Researcher: This site mixes hydrophobic side chains with lysines and a few acids, so a binder must cover the greasy parts without stranding a charge. The target is a DUF86 domain-containing protein from Phaeodactylibacter sp.

Target sequence: MSARPDDRERFIHIIEAIDRIKRFTGEMDFEAFSKDEVVQFAIIKNFEIIGEAAYHLTDEVREANPQVEWKKIMAFRHILVHDYYKINLEIVWKARKNKIDELRKQIKEILAENQ

Starting minibinder: MTDQERAMALVNAYLEANRKGKKALRKAIKAKGFPALLREADTIFAAYEYQYEIIGDSVKAGDMNKKETKKLLQEVAGKDNELLAGVIEKLAAS

Backbone model:
Amino acid sequence: MSARPDDRERFIHIIEAIDRIKRFTGEMDFEAFSKDEVVQFAIIKNFEIIGEAAYHLTDEVREANPQVEWKKIMAFRHILVHDYYKINLEIVWKARKNKIDELRKQIKEILAENQ
Amino acid sequence: MTDQERAMALVNAYLEANRKGKKALRKAIKAKGFPALLREADTIFAAYEYQYEIIGDSVKAGDMNKKETKKLLQEVAGKDNELLAGVIEKLAAS
């Protein structure tokens, strides 16, 4: 049985947000990122979109896919939204390098399994 | 120990302190029956566990030396402690 239509749309939103993060940073290094407030806002917003989409998935879908760090991803969004003055740009940058490719792969696998 | 091994040991120490703090604070909050505060605490613990893991990933990738790792852990933990202090204050006031 495939995921509900609402859940599929949220998976697509996660993938699109990841792809925007990658496209908007391009070939930047951290020094360039740290000086570009427009890209900073764009990247942070897309991490918020990822967490928000994860939050609105059904409990059933999240429980069926424990390989994804759902609670941590949603909790990270909470900090980004509610405590913006505590955002560490280096952490945002490293999350881009260290977390989003594996997440993208995981979401693609979930989508393929539910077709 | 290599520099990378020392850096990873620091990351693991922060992760363990987070786990111990989570266990202790959850016990205290549950004893008072304060589920909204428990959810707030759990969100902070999950968000900062994720950030310590992100730092550890960079150490494993060879992207950070021990000095850089310590500095970033201290900065992140400073914010973590500010948020957790707020939870503790609310618990004490309940």
């Amino acid at each position: 049985m495939s995921a509900r239509p609402d859940d599929r749309e949220r998976f697509i939103h996660i993938i699109e947000a990841i792809d925007r993060i990658k496209r908007f940073t391009g070939e930047m290094d951290f020094e360039a990122f740290s000086k570009d407030e427009v890209v900073q806002f764009a990247i942070i917003k897309n991490f918020e979109i990822i967490g928000e989409a994860a939050y609105h998935l059904t409990d059933e879908v999240r429980e069926a896919n424990p390989q994804v760090e759902w609670k941590k991803i949603m909790a990270f969004r909470h900090i980004l939204v509610h405590d913006y003055y505590k955002i560490n740009l280096e952490i945002v940058w490293k999350a881009r390098k260290n977390k989003i490719d594996e997440l993208r792969k995981q979401i693609k696998e979930i989508l393929a399994e539910n077709q | 120990m290599t520099d990378q091994e020392r850096a990873m040991a620091l990351v693991n120490a922060y992760l363990e302190a987070n786990r111990k703090g989570k266990k202790a604070l959850r016990k205290a909050i549950k004893a008072k029956g304060f589920p909204a505060l428990l959810r707030e605490a759990d969100t902070i613990f999950a968000a900062y566990e994720y950030q310590y893991e992100i730092i550890g990933d960079s150490v494993k990738a060879g992207d950070m030396n021990k000095k850089e790792t310590k500095k970033l852990l201290q900065e992140v933990a400073g914010k973590d402690n500010e948020l957790l202090a707020g939870v503790i204050e609310k618990l004490a006031a309940s």

Modeller: Bear in mind that every structure and binding effect here is computed, and none is measured.

Researcher: Start with the binder edits A46R+Y48M+Y50I+E53V, in helix 2. A46 touches target K72, Y48 touches target I79, Y50 lies against target E69, K72, F76 and K99, and E53 pairs with both lysines.

Modeller: Predicted affinity is much lower, and no reliable pose emerges. Losing two aromatic rings and the salt bridges could each matter.

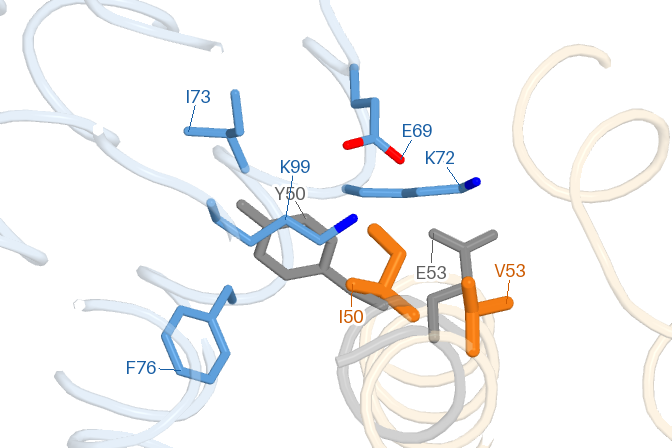
Y50I and E53V (old side chains gray, new orange), overlaid on the earlier pose near target E69, K72, F76 and K99 (blue). Each close-up shows one of several predicted models, with close polar atoms joined by dashes; the text follows the consensus of the predictions, so the two can differ.

Researcher: What about A47D+D63E? A47 sits against target A75 and I79, and D63, in a loop, pairs with target K97.

Modeller: It is predicted to bind far worse, with no dependable placement. I suspect the cost of pressing a carboxylate against hydrophobic residues, though D63E may contribute.

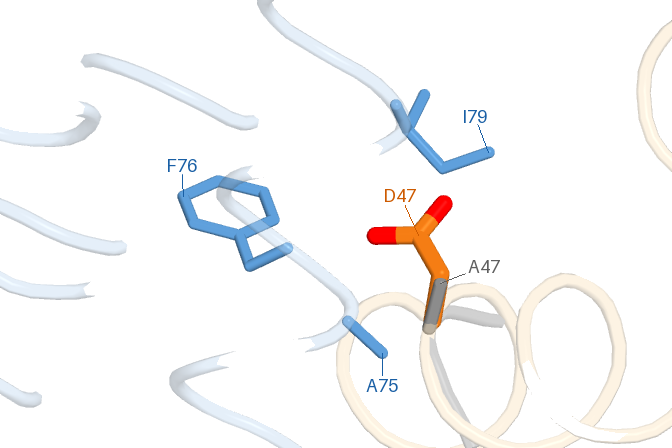
A47D beside target A75, F76 and I79.

Researcher: And I55K+D57Y+E75L+L83Q? I55 touches target I91, and D57 pairs with target K99. In helix 3, E75 hydrogen-bonds to target N88, while L83 grazes target I79 and D83.

Modeller: Predicted affinity is far lower, and the pose is uncertain. The variant puts a charge where hydrophobic packing was and removes two polar partners, so there are several plausible causes.

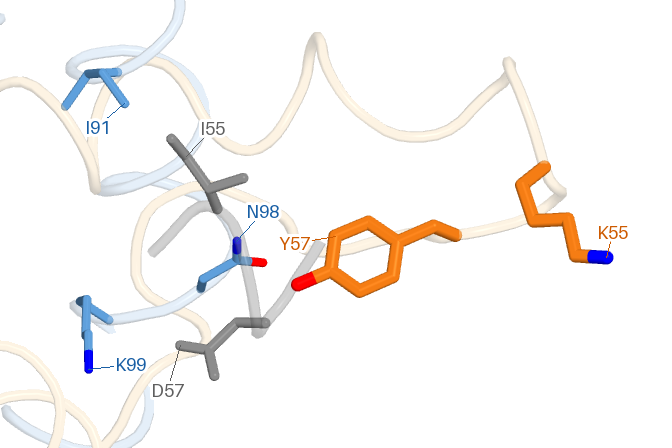
D57Y and I55K, overlaid on the earlier pose near target I91, N98 and K99.

Researcher: How does A47S+D63N fare, at the alanine against target A75 and I79 and the aspartate paired with target K97?

Modeller: It is predicted to bind much worse. Binder S47 keeps target A75, but both it and binder Y48 lose target I79, and binder N63 forms no salt bridge. Either lost packing or lost charge could be responsible.

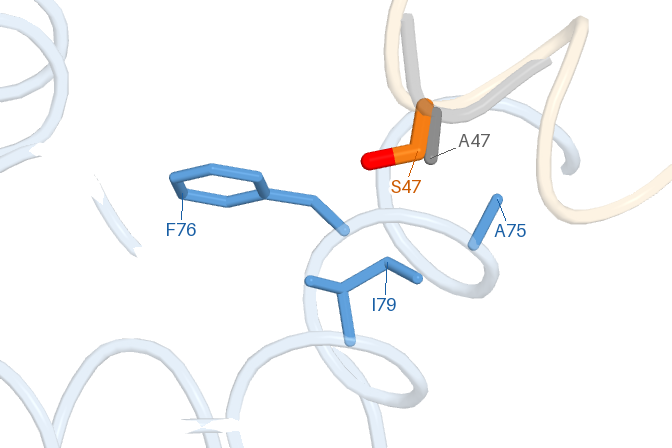
A47S with target A75, F76 and I79.

Researcher: Consider L72E+E75D+E82A+L83M. L72 rests on target E90, I91 and K94, E75 bonds to target N88, E82 pairs with target K86, and L83 makes only glancing contact.

Modeller: Predicted affinity is much lower, without a trustworthy pose. An acid replacing leucine beside target E90 and I91 seems unfavorable, as does giving up a salt bridge.

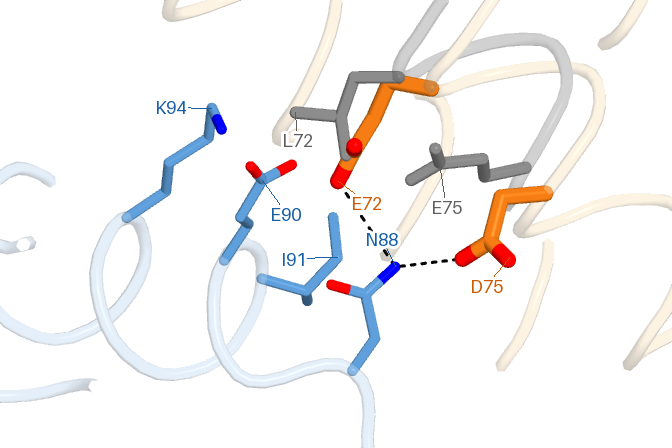
L72E and E75D near target N88, E90, I91 and K94.

Researcher: What of A46F+E53D+S58Y+L83F? A46 touches target K72, E53 pairs with target K72 and K99, S58 hydrogen-bonds to target N98, and L83 skims the surface.

Modeller: This variant is predicted to bind far worse and cannot be placed confidently. Three new rings may crowd the interface, and the shorter acid may fall short of the lysines.

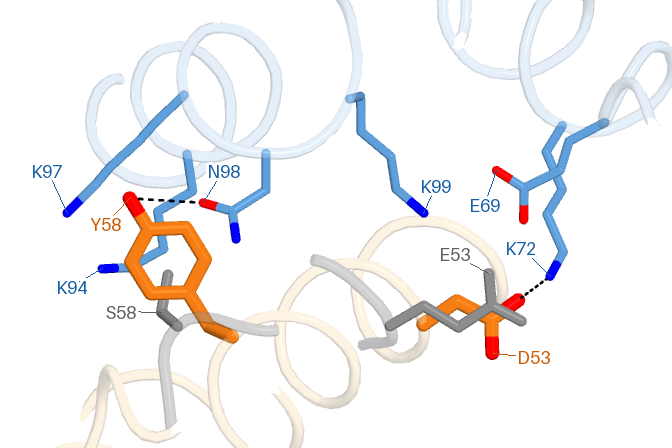
S58Y and E53D near target K72, K94, N98 and K99.

Researcher: Take T43I+Y50W. T43, in helix 2, touches target A75 and H78, and Y50 lies against target E69, K72, F76 and K99.

Modeller: Predicted affinity is far lower, with no convincing pose. One edit removes a hydroxyl and the other enlarges a ring, and this variant alone cannot separate them.

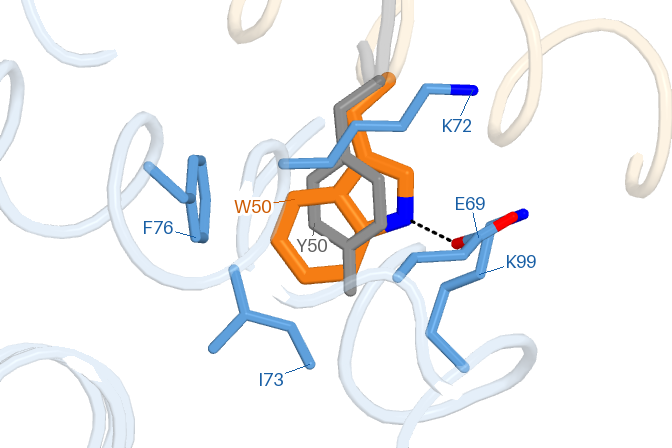
Y50W among target E69, K72, F76 and K99.

Researcher: And R39K+Y50W? R39, in helix 2, has no steady target contact, and Y50 has the same neighbors as before.

Modeller: It is predicted to bind better and becomes the working design. Binder W50 hydrogen-bonds to target E69 and adds target I73 to its packing. The indole's broad face and NH plausibly suit this mixed pocket, though R39K could contribute. That makes T43I the likelier culprit in the previous variant.

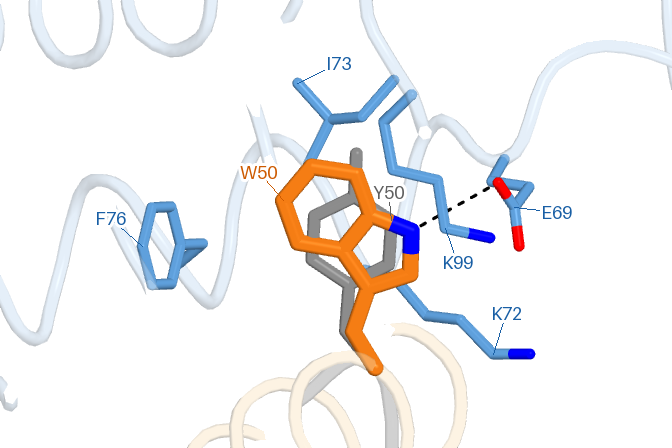
Y50W with target E69, K72, I73, F76 and K99.

Researcher: What happens with K79N+L83A, in helix 3? Both old residues touch target K86, and L83 also meets target D83.

Modeller: Predicted affinity is about unchanged, so the working design stays. Binder N79 hydrogen-bonds to the backbone of target K86, while binder A83 hardly reaches that residue. A gain may offset a loss, or neither may matter much.

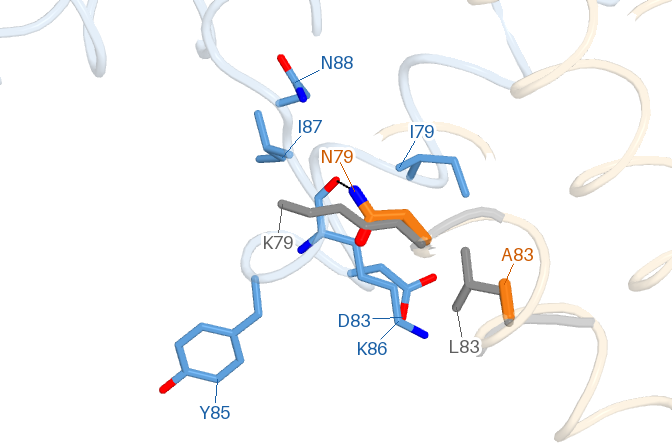
K79N and L83A near target D83, Y85 and K86.

Researcher: How about A9K+A46V? A9, in helix 1, has no steady contact, and A46 touches target K72.

Modeller: Predicted affinity is higher, and both edits join the working design. Binder V46 packs against target K71, K72 and A75, probably filling space beside the lysines' hydrocarbon stems. Binder K9 makes no lasting contact, though its effect isn't isolated.

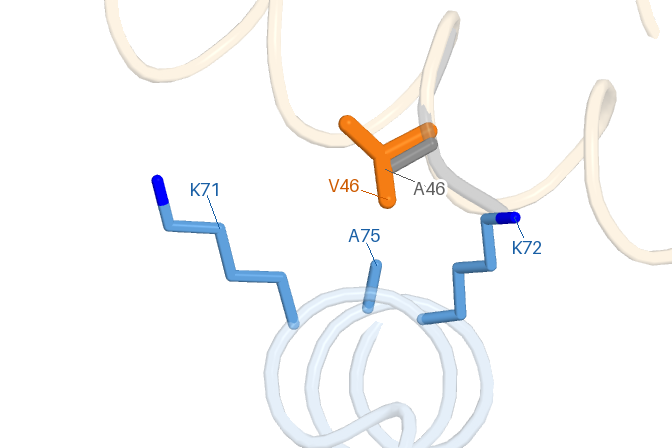
A46V against target K71, K72 and A75.

Researcher: And L72W+L83F? L72 lies on target E90, I91 and K94, and L83 on target D83.

Modeller: That pair is predicted to bind much worse, leaving the pose unresolved. Either ring may be too bulky for the space its leucine fills.

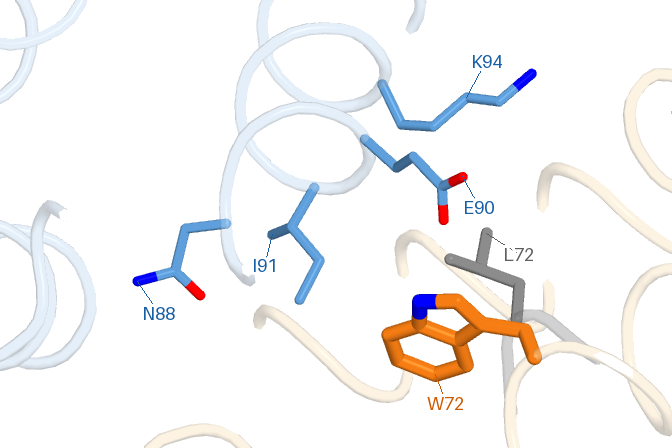
L72W near target E90, I91 and K94.

Researcher: What about Q51M+K79Q? Q51, in helix 2, touches target F76 and I91. K79 touches target K86 and bonds to the backbone of target I87.

Modeller: Predicted affinity is much lower. Binder M51 adds target I79, but binder Q79 loses steady contact and the E82 salt bridge to target K86 disappears. New contacts with target K71 and H78 suggest that the binder shifts, so extra hydrophobic contact need not mean a better fit.

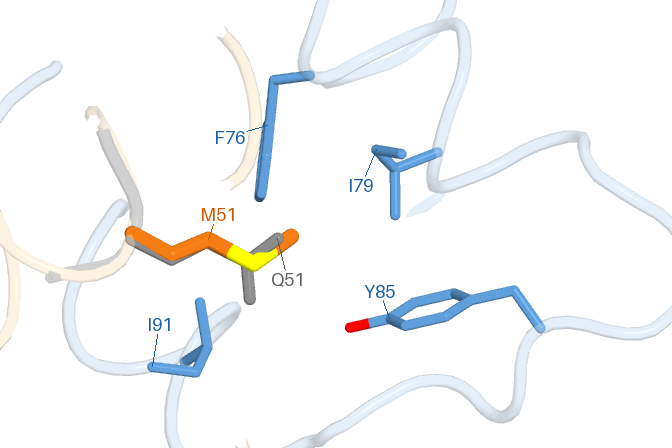
Q51M among target F76, I79 and I91.

Researcher: Consider N12D+K79N+D80Q+G86K. N12 is in helix 1 and the rest in helix 3. Only K79 has steady contacts, with target K86 and I87.

Modeller: This is predicted to bind better, and all four edits enter the working design. Binder N79 bonds to the backbone of target K86, and binder K86 to target Y85, while binder D12 and Q80 make no steady contact. The new bonds may secure this edge, but K79N brought no net gain alongside L83A, so credit remains shared.

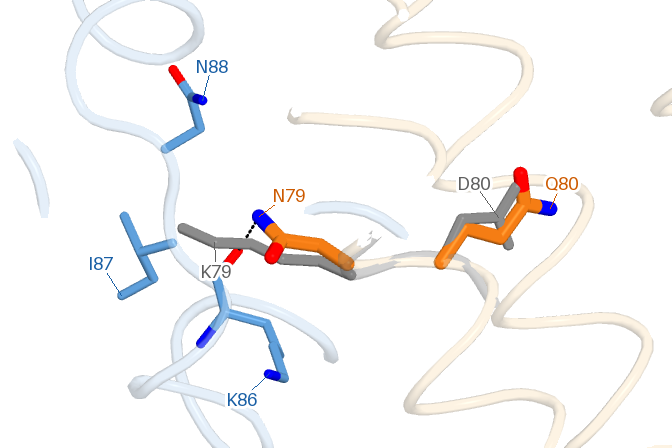
K79N and D80Q near target K86, I87 and N88.

Researcher: What does L72M+N79G do? L72 covers target E90, I91 and K94, and N79 bonds to the backbone of target K86.

Modeller: Predicted affinity is lower. Binder M72 keeps the same neighbors, but glycine loses the backbone bond, and binder E75 lets go of target N88. Those losses offer the more obvious explanation.

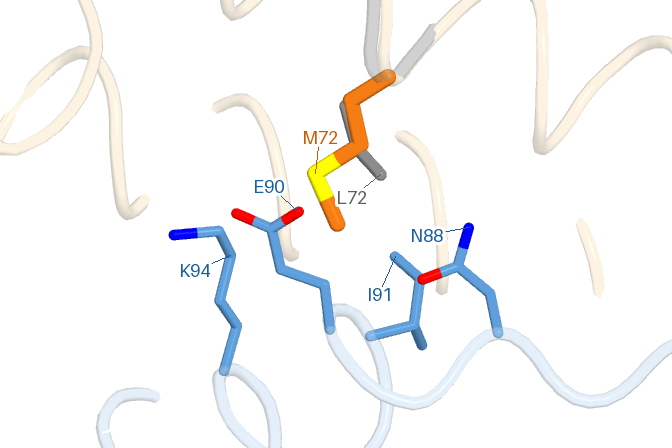
L72M against target E90, I91 and K94.

Researcher: And E49H+L83E? E49, in helix 2, forms a salt bridge with target K72, and L83 touches target D83 and K86.

Modeller: It is predicted to bind far worse. Binder H49 only brushes target K72, and binder E83 sits close to target D83. An attraction is lost and a repulsion introduced, and both probably hurt.

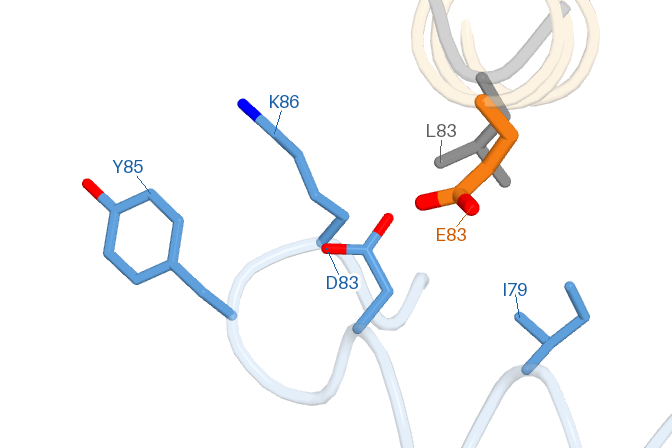
L83E near target D83, Y85 and K86.

Researcher: How does Y48F+I54L compare? Y48 touches target I79. I54, in helix 2, packs against target K94, A95 and K99, with a backbone hydrogen bond to target N98.

Modeller: Predicted affinity is lower. Both replacements keep their packing partners, but the backbone bond goes. Binder W50 loses target I73 and binder L72 loses target I91, although binder S58 gains a bond to target K94. Leucine's different branching may unsettle the fit, but Y48F cannot be excluded.

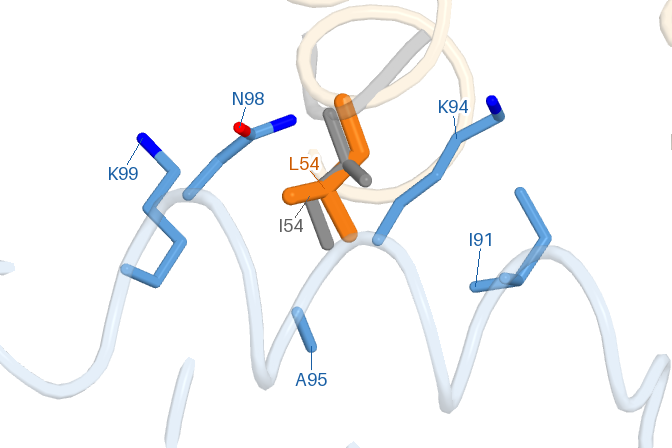
I54L near target K94, A95, N98 and K99.

Researcher: What of S58N+L83Y? S58 touches target K94 and bonds to target N98, and L83 rests on target D83 and K86.

Modeller: The variant is predicted to bind much worse. Binder N58 keeps serine's contacts, and binder Y83 bonds to target D83 and reaches target I79. However, binder I54 loses its backbone bond and binder N79 its packing on target K86. Added bulk may displace neighbors, but the contacts don't fully explain so large a drop.

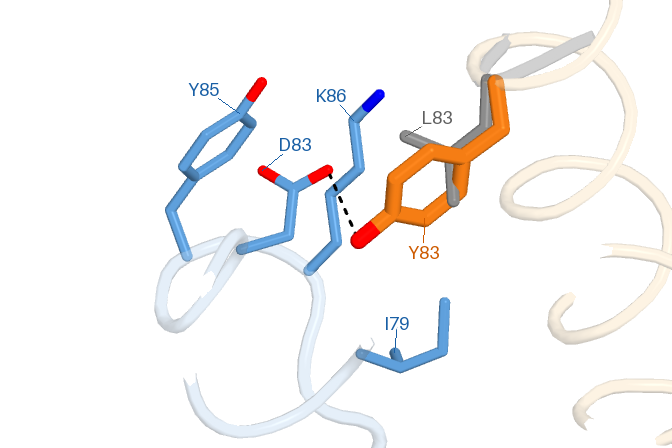
L83Y near target I79, D83 and K86.

Researcher: Which design is best overall?

Modeller: The working design, carrying A9K+N12D+R39K+A46V+Y50W+K79N+D80Q+G86K. It is predicted to bind far better than the start, with a confidently modelled interface.

Final sequence: MTDQERAMKLVDAYLEANRKGKKALRKAIKAKGFPALLKEADTIFVAYEWQYEIIGDSVKAGDMNKKETKKLLQEVAGNQNELLAKVIEKLAAS

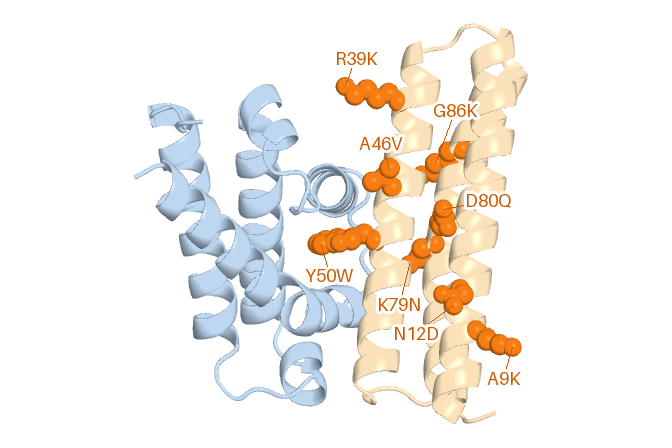
The final complex, with the target pale blue, the binder pale orange and the side chains that differ from the start as orange spheres.

Researcher: So what does this target want from a binder?

Modeller: The predictions favor close packing from helix 2, though the edits came in groups, so each preference is an inference. On the binder, that means tryptophan at 50 against target I73 and F76 with a bond to target E69, valine at 46, and alanine at 47 against target A75 and I79. Binder I54, I55 and L72 cover the patch around target I91 and A95, with binder T43 and Q51 worth keeping.

Around that packing, the predictions favor acids facing the target's lysines: binder E49 and E53 for K72, D57 for K99, D63 for K97 and E82 for K86. Binder S58, E75, N79 and K86 add hydrogen bonds. They disfavor removing those salt bridges, putting charges at binder positions 47, 55 or 72, placing an acid beside target D83, and introducing large rings at binder positions 46, 58, 72 or 83.